# Mutating an antibody Fv against ribosomal protein uL29

The target is bacterial large ribosomal subunit protein uL29.

Target sequence: MKIMELRELTNDELRQKYEDSREELFNLRFQKAMNRLENPLRIKDVRRDIARIKTLITERKKSESSA

Starting Fv, numbered sequentially along each chain: VH: QVQLVQSGAEVKKPGSSVKVSCKASGYTGRTLVISWVRQAPGQGLEYLGIINFTIDLSNYNEKFKGRVTITADKSTSTAYMELSSLRSEDTAVYYCARDGYSEDGEDDAFAVWGQGTMVTVSS VL: DVVMTQSPLSLPVTLGQPASISCRSSQSLVDDDGDILLYWFQQRPGQSPRRLIYKASNRASGVPDRFSGSGSGTDFTLKISRVEAEDVGVYYCMQGVQVPPTFGQGTKLEIK

Predicted structure:
Amino acid sequence: MKIMELRELTNDELRQKYEDSREELFNLRFQKAMNRLENPLRIKDVRRDIARIKTLITERKKSESSA
Amino acid sequence: QVQLVQSGAEVKKPGSSVKVSCKASGYTGRTLVISWVRQAPGQGLEYLGIINFTIDLSNYNEKFKGRVTITADKSTSTAYMELSSLRSEDTAVYYCARDGYSEDGEDDAFAVWGQGTMVTVSS
Amino acid sequence: DVVMTQSPLSLPVTLGQPASISCRSSQSLVDDDGDILLYWFQQRPGQSPRRLIYKASNRASGVPDRFSGSGSGTDFTLKISRVEAEDVGVYYCMQGVQVPPTFGQGTKLEIK
């Protein structure tokens, strides 16, 4: 998911997306451990999404504290 | 705090089947993974298999493949282990144990164990 | 399957003395992320197993600090700095790097 699409989310939606992404990453790693993972590149994509979401959450916290 | 509560002890005849339940309570995560381990009297621990409730993916120790079936009911947070064609050497305490992830990403591998279910197979 | 070998299998210890349990694996327990997937469990008489150590050296929540895990590669150790009466039981190591996970034979800790 692109950073621009993530920026359109509310704080609650962003937190939900974060939790969804963490759950997906866990399940992808579970599938990989069982040699059942069909799309190994998906792990990298989800890790990227998690990093982007963490960055946005941090940026919004700084904005809210400065306000 | 997750707790795993198993069904009660069973006495079975050779050739029959047993189905043990494992209900997870206090579950706060979104992904639930249950592993099954058994322990014959005076013996060590032996892995039977695993089920991930979210993706409906199970895996079995090859030693038991064909005799063990592990299923889940997401609505009740309950896993089931069924062992068929029972033999006297299947007499053991059967444990379930929880795997998964916490909100902070800590490894939960076998972090919580059920109380055990004694299955006795005797003629 | 990965073979896990514990020694000793029986460990009589005097109260207040240290105890050490060795676990060896037939192959490396390091995963793709660099984590060491070696776990220690305690089973007190008549009880379910309880996780003591995860990923070779991390104490599980509620485990006393007299328990510590160490090791790398294929050689691992569980140490109890001062054995207490409540430590009586059987200790198991387990590998989580390959399916199926496999356990050592167990080490029975007894008070002399």
């Amino acid at each position: 998911m692109k950073i621009m699409e993530l920026r359109e989310l509310t704080n609650d939606e962003l937190r939900q997306k974060y939790e969804d992404s963490r759950e997906e990453l866990f399940n992808l790693r579970f599938q990989k451990a069982m040699n059942r993972l069909e799309n190994p590149l998906r792990i990298k994509d989800v890790r990227r999404d998690i990093a982007r979401i963490k960055t946005l959450i941090t940026e919004r916290k700084k904005s809210e504290s400065s306000a | 705090q997750v707790q795993l509560v198993q069904s009660g002890a069973e006495v079975k005849k050779p050739g029959s089947s047993v189905k043990v339940s494992c209900k997870a309570s206090g579950y706060t995560g979104r992904t639930l993974v249950i592993s099954w381990v058994r322990q014959a009297p005076g013996q060590g621990l032996e892995y039977l298999g695993i089920i991930n409730f979210t993706i409906d993916l199970s895996n079995y120790n090859e030693k038991f493949k064909g005799r063990v079936t592990i299923t889940a009911d997401k609505s009740t947070s309950t896993a089931y282990m069924e062992l068929s064609s029972l033999r006297s050497e299947d007499t053991a305490v059967y444990y379930c144990a929880r795997d998964g992830y916490s909100e902070d990403g800590e490894d939960d591998a076998f972090a919580v164990w059920g109380q055990g279910t004694m299955v006795t197979v005797s003629s | 399957d990965v073979v896990m070998t514990q020694s000793p299998l029986s460990l009589p210890v005097t109260l207040g003395q240290p105890a050490s349990i060795s676990c060896r694996s037939s192959q490396s327990l390091v995963d793709d992320d660099g984590d060491i997937l070696l776990y220690w469990f305690q089973q007190r008489p008549g009880q379910s197993p309880r996780r003591l150590i995860y990923k070779a050296s991390n104490r599980a929540s509620g485990v006393p600090d007299r328990f510590s895990g160490s090791g790398s590669g294929t050689d691992f150790t569980l140490k109890i700095s001062r054995v207490e009466a409540e430590d009586v039981g059987v200790y198991y190591c387990m590998q989580g790097v390959q399916v199926p996970p496999t356990f050592g034979q167990g080490t029975k800790l007894e008070i002399k």

Every structure here, and every gain, loss or tie in binding, is a computational estimate rather than a measurement.

## Step 1

Q: Could heavy-chain N52I/G100K boost affinity for the target?

A: No, it likely reduces binding. CDR-H2 trades an amide for a hydrophobic group, and CDR-H3 trades a flexible glycine for a long cation. Neither design docks convincingly, so contacts cannot explain the drop. The starting design remains the reference, meaning the best so far.

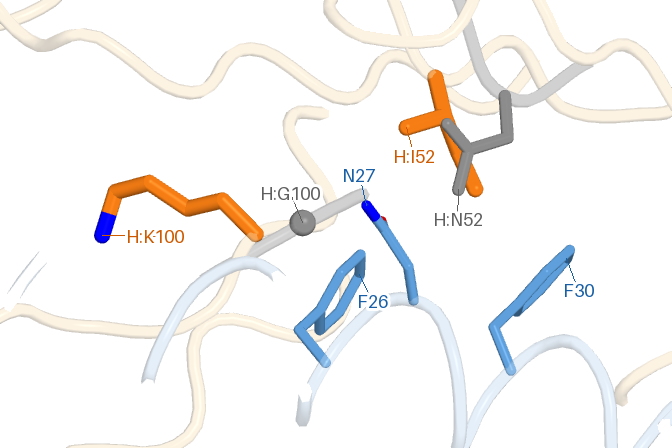
Heavy-chain N52I/G100K near target F26, N27 and F30, with old side chains gray, new ones orange and target residues blue. Each close-up shows one of several predicted models, with close polar atoms joined by dashes; the text follows the consensus of the predictions, so the two can differ.

## Step 2

Q: Is heavy-chain Y101I worth making?

A: Not for binding; little change is expected. The CDR-H3 isoleucine rests against target F26, whereas the reference has no reliable placement, but this brings no clear advantage. The mutation is dropped.

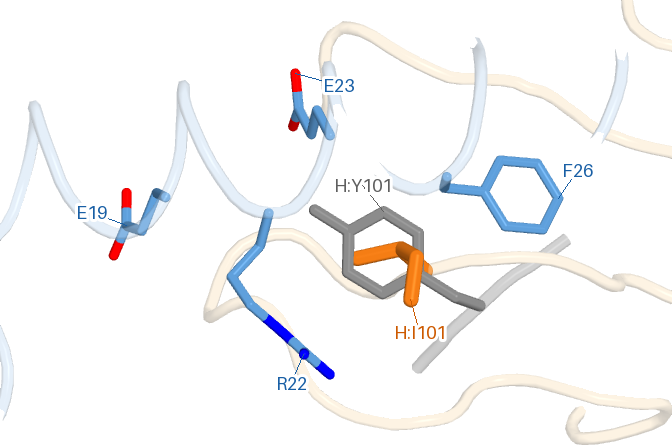
Heavy-chain Y101I with target E19, R22, E23 and F26.

## Step 3

Q: Would you expect heavy-chain N52I/T54Y to destabilise the complex?

A: Yes, the complex is likely destabilised, and the reference stands. There is no trustworthy docking to interpret. Both losses so far include N52I, which casts suspicion on it without isolating it.

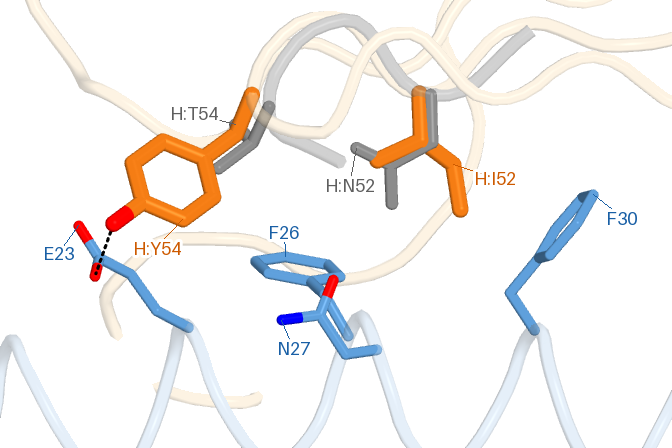
Heavy-chain N52I/T54Y near target E23, F26, N27 and F30, with the old binder overlaid on the new pose.

## Step 4

Q: True or false: heavy-chain D99L/D107L with light-chain D33E would cost some binding.

A: False; a gain is predicted, and this becomes the reference. The Fv now has a defined pose. In CDR-H3, heavy-chain L99 lies against target F26 and F30, and heavy-chain L107 against target F26 and R29. In CDR-L1, light-chain E33 forms salt bridges with target R29, K32 and R47 and touches target I43.

Leucine plausibly suits the aromatic surface better than aspartate, which is costly to bury, while glutamate reaches farther toward the basic residues. The three mutations share the credit.

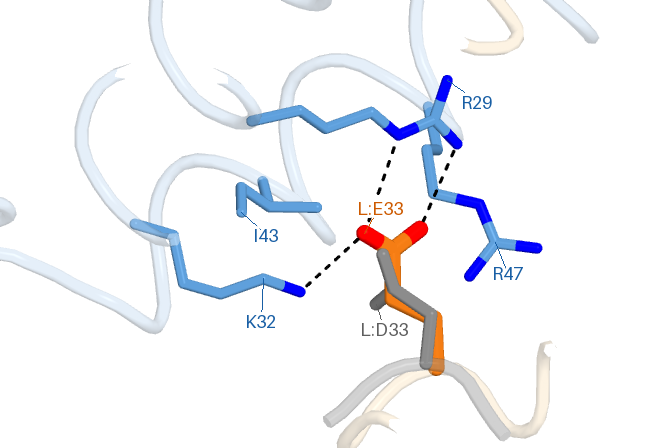
Light-chain D33E near target R29, K32, I43 and R47, with the old binder overlaid on the new pose.

## Step 5

Q: Could heavy-chain E106H with light-chain V99L strengthen binding?

A: No, binding likely stays level. Heavy-chain position 106 only grazes target R29 with either side chain. In CDR-L3, light-chain L99 still meets target M34 but loses valine's packing and backbone hydrogen bond with target A33. Neither mutation is kept.

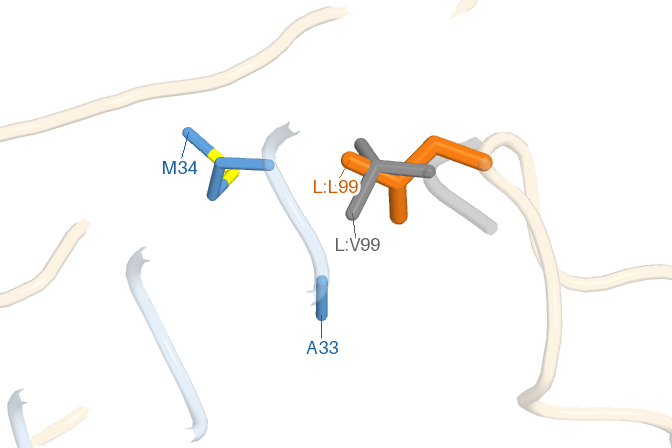
Light-chain V99L with target A33 and M34.

## Step 6

Q: Consider heavy-chain V33M/I55Y. Is it worth it?

A: Probably not; binding is predicted to fall sharply. In the reference, heavy-chain V33 in CDR-H1 contacts target F26 and F30, and heavy-chain I55 in CDR-H2 contacts target N27, F30 and Q31. The variant no longer docks reliably, perhaps because one or both larger side chains crowd the helix. It is discarded.

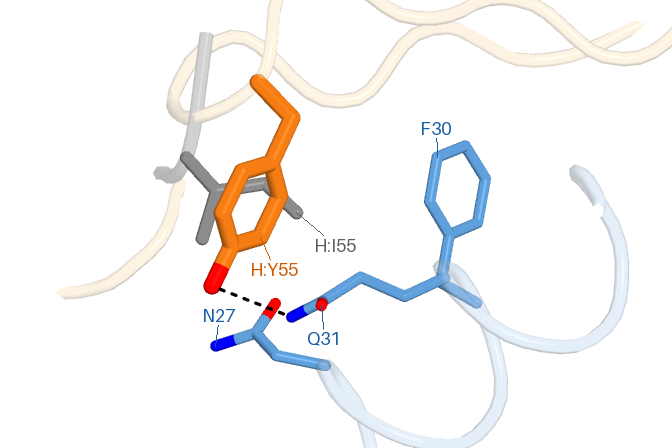
Heavy-chain I55Y with target N27, F30 and Q31.

## Step 7

Q: Should heavy-chain E106H with light-chain D35N/V99L destabilise the complex?

A: No, stability likely stays about the same. Heavy-chain H106 now packs and hydrogen-bonds with target R29. Light-chain L99 touches target A33 and M34 without valine's backbone bond, and light-chain position 35 makes no lasting contact either way. Elsewhere, heavy-chain L57 reaches target R36, while heavy-chain T31 loses its bond to target E23. Gains and losses may cancel, and the reference stands.

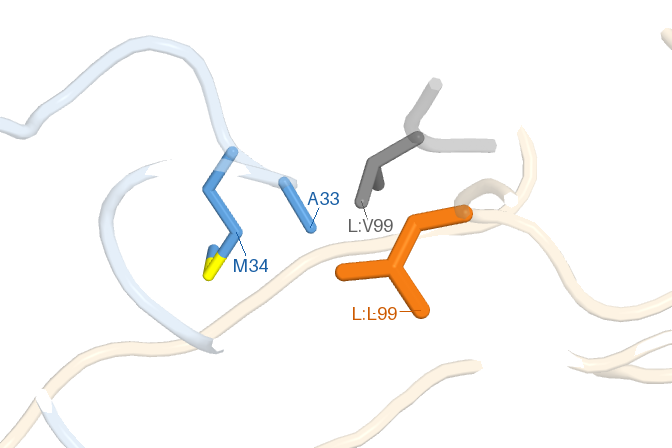
Light-chain V99L beside target A33 and M34.

## Step 8

Q: True or false: heavy-chain I55A with light-chain E33D would weaken binding.

A: True, a loss is predicted, and the pose becomes uncertain. Alanine removes most of the side chain that met target N27, F30 and Q31. Aspartate keeps the charge but may fall short of target R29, K32 and R47. Either shortening could be responsible, and neither is kept.

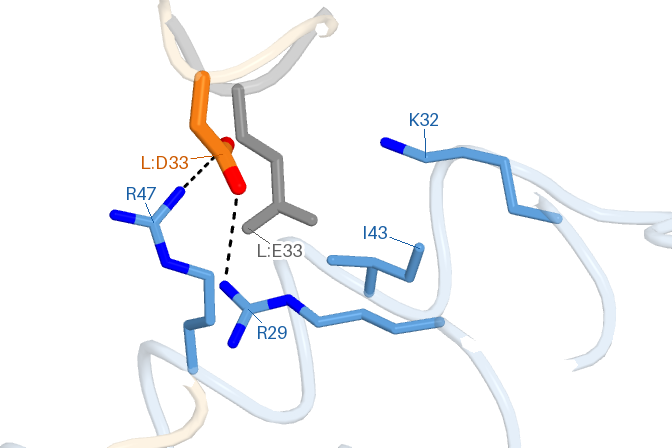
Light-chain E33D with target R29, K32, I43 and R47.

## Step 9

Q: Could heavy-chain T54Q/Y101I raise affinity?

A: Yes, it likely does, and both mutations enter the reference. Heavy-chain T54 only brushes target E23 and N27, whereas the longer glutamine hydrogen-bonds to both. Heavy-chain I101 keeps tyrosine's contact with target F26 and adds packing and a backbone hydrogen bond with target R22. Heavy-chain T31 exchanges its bond to target E23 for packing.

Y101I alone is neutral in step 2, which hints that glutamine matters, but that comparison uses a different background.

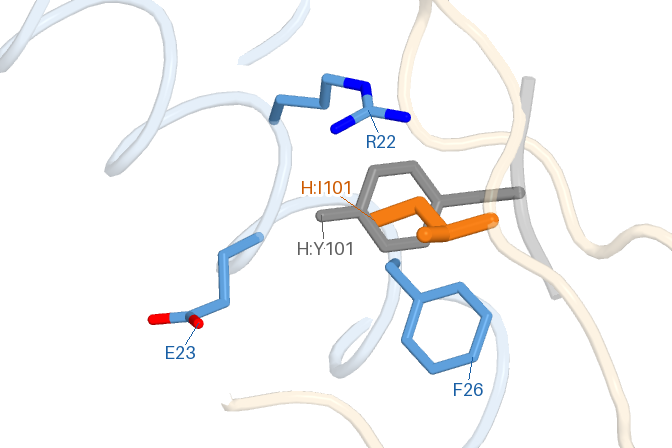
Heavy-chain Y101I with target R22, E23 and F26.

## Step 10

Q: Is heavy-chain E106H with light-chain P101Y worthwhile?

A: Probably, yes. A gain is predicted, and both are carried forward. Histidine packs and hydrogen-bonds with target R29, which glutamate hardly reaches. Light-chain Y101 skims target A33 and M34, where proline makes no stable contact. Light-chain D31 also gains a salt bridge to target K32, and light-chain V99 a backbone bond to target A33.

Because E106H appears in neutral steps 5 and 7, tyrosine may help by settling the light-chain loops, though it is never tested alone.

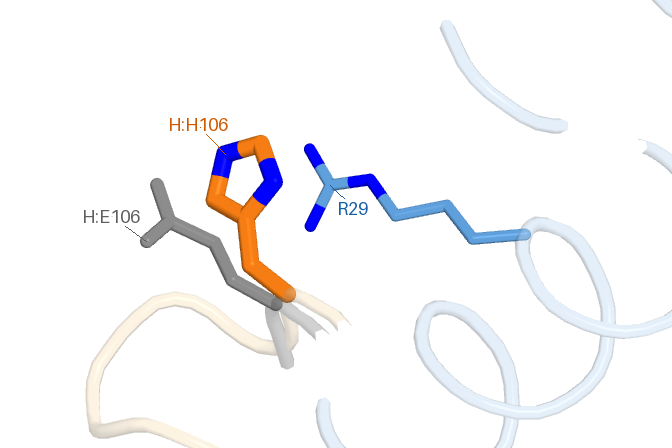
Heavy-chain E106H with target R29.

## Step 11

Q: Would you expect heavy-chain Q54E/I101R to make the complex less stable?

A: No, stability is likely about the same. Heavy-chain E54 keeps the hydrogen bond to target N27 but replaces the one to target E23 with a close like charge. Heavy-chain R101 retains the packing and gains a salt bridge to target E19, yet sits beside positive target R22. Attraction and repulsion may offset each other. The reference is unchanged.

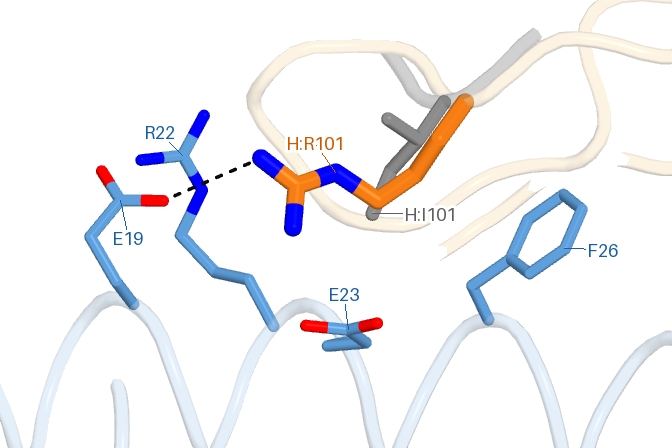
Heavy-chain I101R with target E19, R22, E23 and F26.

## Step 12

Q: True or false: heavy-chain T31R with light-chain D32E would sacrifice binding.

A: True; the predicted loss is large, and both are dropped. Heavy-chain R31 touches target E23 and F26, as threonine does. Light-chain E32, however, loses aspartate's packing and salt bridge with target K32, and light-chain V99 loses its backbone bond to target A33. The longer acid may fit poorly, although arginine's bulk or charge could also contribute.

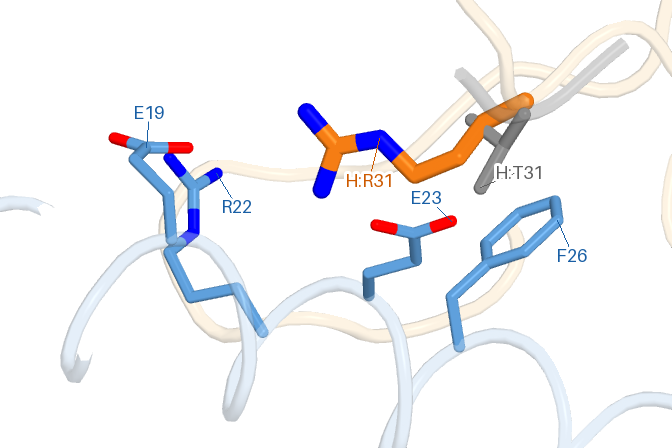
Heavy-chain T31R with target E19, R22, E23 and F26.

## Step 13

Q: Could heavy-chain G100I/G105P tighten binding?

A: No, it likely weakens it, so the reference stays. Heavy-chain I100 loses glycine's faint contact with target F26. Heavy-chain P105 loses the backbone bond to target R29 and only grazes target R22. Heavy-chain I101 also comes away from target R22 and F26, though heavy-chain D104 gains a salt bridge to that arginine. The glycines may permit a CDR-H3 shape that stiffer residues disturb.

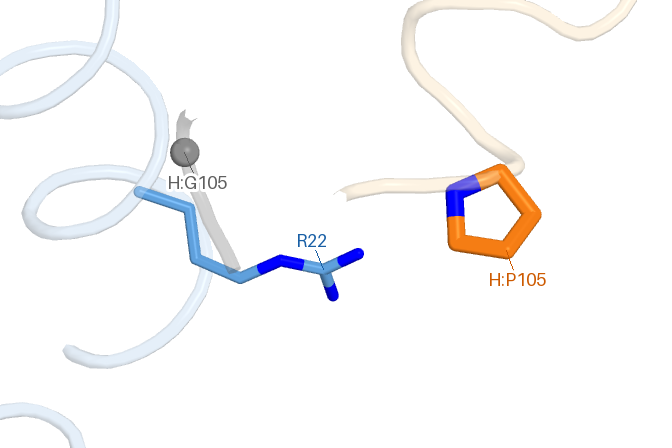
Heavy-chain G105P near target R22, with the old binder overlaid on the new pose.

## Step 14

Q: Would heavy-chain I55L/D104N with light-chain E33A pay off?

A: Probably not; binding is predicted to fall steeply, and none is kept. Light-chain A33 cannot form glutamate's salt bridges to target R29, K32 and R47. Heavy-chain L55 loses contact with target F30, while heavy-chain N104 keeps its backbone bond to target R29 and hydrogen-bonds to target K54. Removing negative charge beside this basic surface is the likeliest cause, but no mutation is isolated.

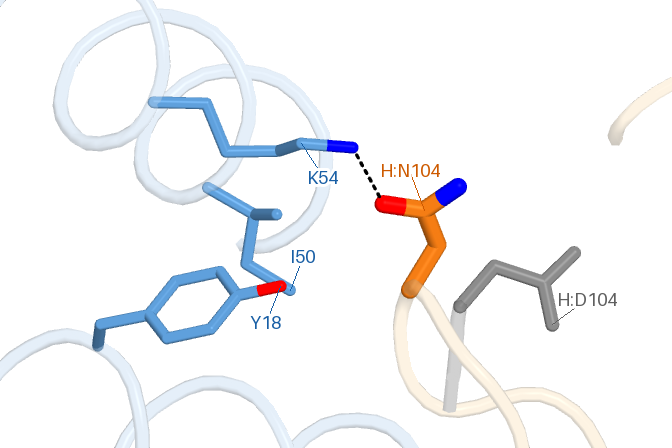
Heavy-chain D104N with target Y18, I50 and K54.

## Step 15

Q: Would you expect heavy-chain I101M to destabilise the complex?

A: No, the complex is likely stabilised, and this becomes the reference. Methionine preserves isoleucine's packing against target R22 and F26 and restores a backbone hydrogen bond to that arginine. Heavy-chain L99 also regains contact with target F26. This single mutation earns the credit, perhaps because a flexible, unbranched side chain lets the loop sit more comfortably.

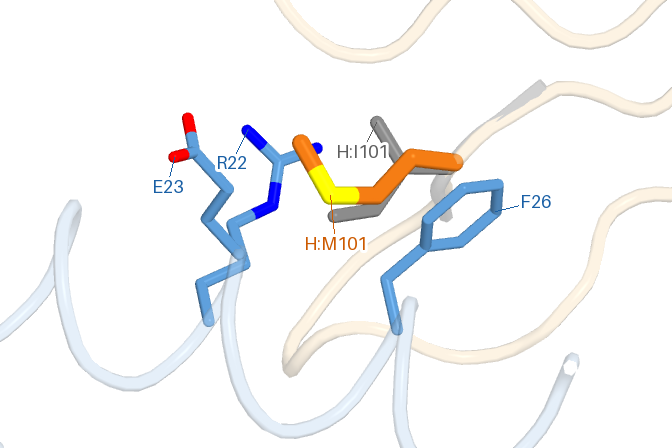
Heavy-chain I101M with target R22, E23 and F26.

## Step 16

Q: True or false: heavy-chain S102N with light-chain Q98S/V99G would cost some binding.

A: False; binding is predicted to hold level, and the reference stands. Heavy-chain N102 and light-chain G99 keep their bonds to target R22 and A33 respectively, presumably because these use the backbone. Light-chain S98 hydrogen-bonds to target N35, which glutamine only skims. Valine's packing against target M34 disappears, but light-chain Y101 takes up contact there.

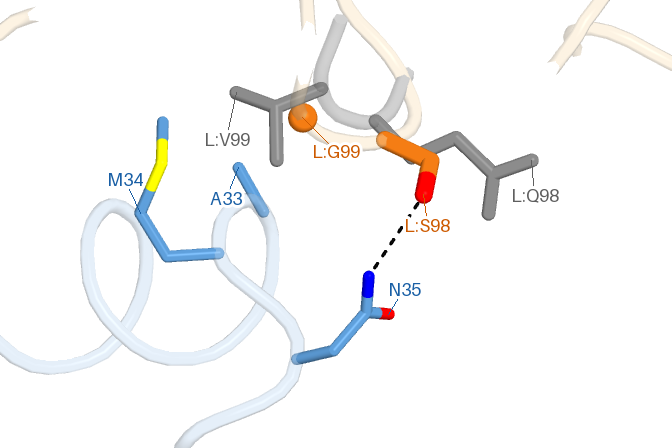
Light-chain Q98S/V99G with target A33, M34 and N35.

## Step 17

Q: Could heavy-chain I55L boost affinity?

A: No, binding likely stays level, and the mutation is not kept. Leucine holds on to target N27 and Q31 but gives up target F30, apparently at little cost. This suggests that the steep fall in step 14 owes more to heavy-chain D104N, light-chain E33A or both.

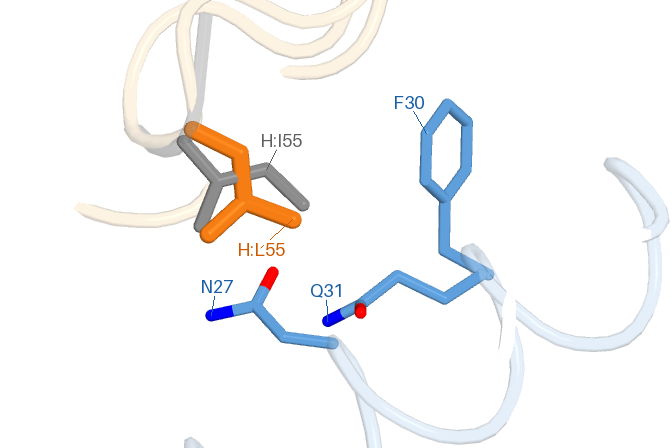
Heavy-chain I55L with target N27, F30 and Q31.

## The overall best design

The design from step 15 is the best: VH: QVQLVQSGAEVKKPGSSVKVSCKASGYTGRTLVISWVRQAPGQGLEYLGIINFQIDLSNYNEKFKGRVTITADKSTSTAYMELSSLRSEDTAVYYCARLGMSEDGHLDAFAVWGQGTMVTVSS VL: DVVMTQSPLSLPVTLGQPASISCRSSQSLVDDEGDILLYWFQQRPGQSPRRLIYKASNRASGVPDRFSGSGSGTDFTLKISRVEAEDVGVYYCMQGVQVPYTFGQGTKLEIK

It carries heavy-chain T54Q/D99L/Y101M/E106H/D107L and light-chain D33E/P101Y. It is predicted to bind far better than the starting Fv, with moderate confidence in the modelled interface.

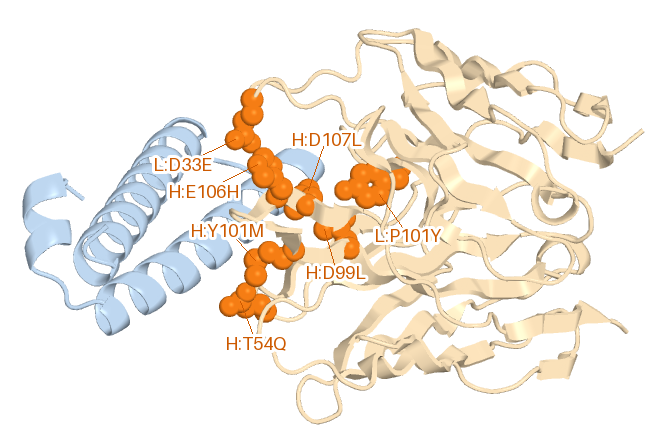
The whole final complex, with the target pale blue, the binder pale orange and side chains that differ from the start as orange spheres.

## What this target wants from a binder

The predictions favor hydrophobic cover over target F26 and F30, supplied by heavy-chain V33, I50, I55, L57, L99, M101 and L107. Methionine outperforms isoleucine at heavy-chain 101, while isoleucine and leucine serve about equally at heavy-chain 55.

They also favor acids facing the target's basic residues. Light-chain E33 bridges target R29, K32 and R47, light-chain D31 and D32 pair with target K32, and heavy-chain E103 and D104 pair with target K54. Length appears to matter as well as charge.

Polar contacts complete the site. The amides of heavy-chain N52 and Q54 bond to target N27, and heavy-chain Q54 and R30 engage target E23. Heavy-chain H106 lies against target R29. Heavy-chain 102 and light-chain 99 bond through their backbones and tolerate the replacements tried.

The predictions argue against neutralising the interface acids, shortening light-chain E33 or lengthening light-chain D32. On the heavy chain, they disfavor enlarging T31 or V33, making N52 hydrophobic, putting alanine or tyrosine at 55, and replacing G100 or G105. Each warning comes from combined mutations, so the blame on any one position remains an inference.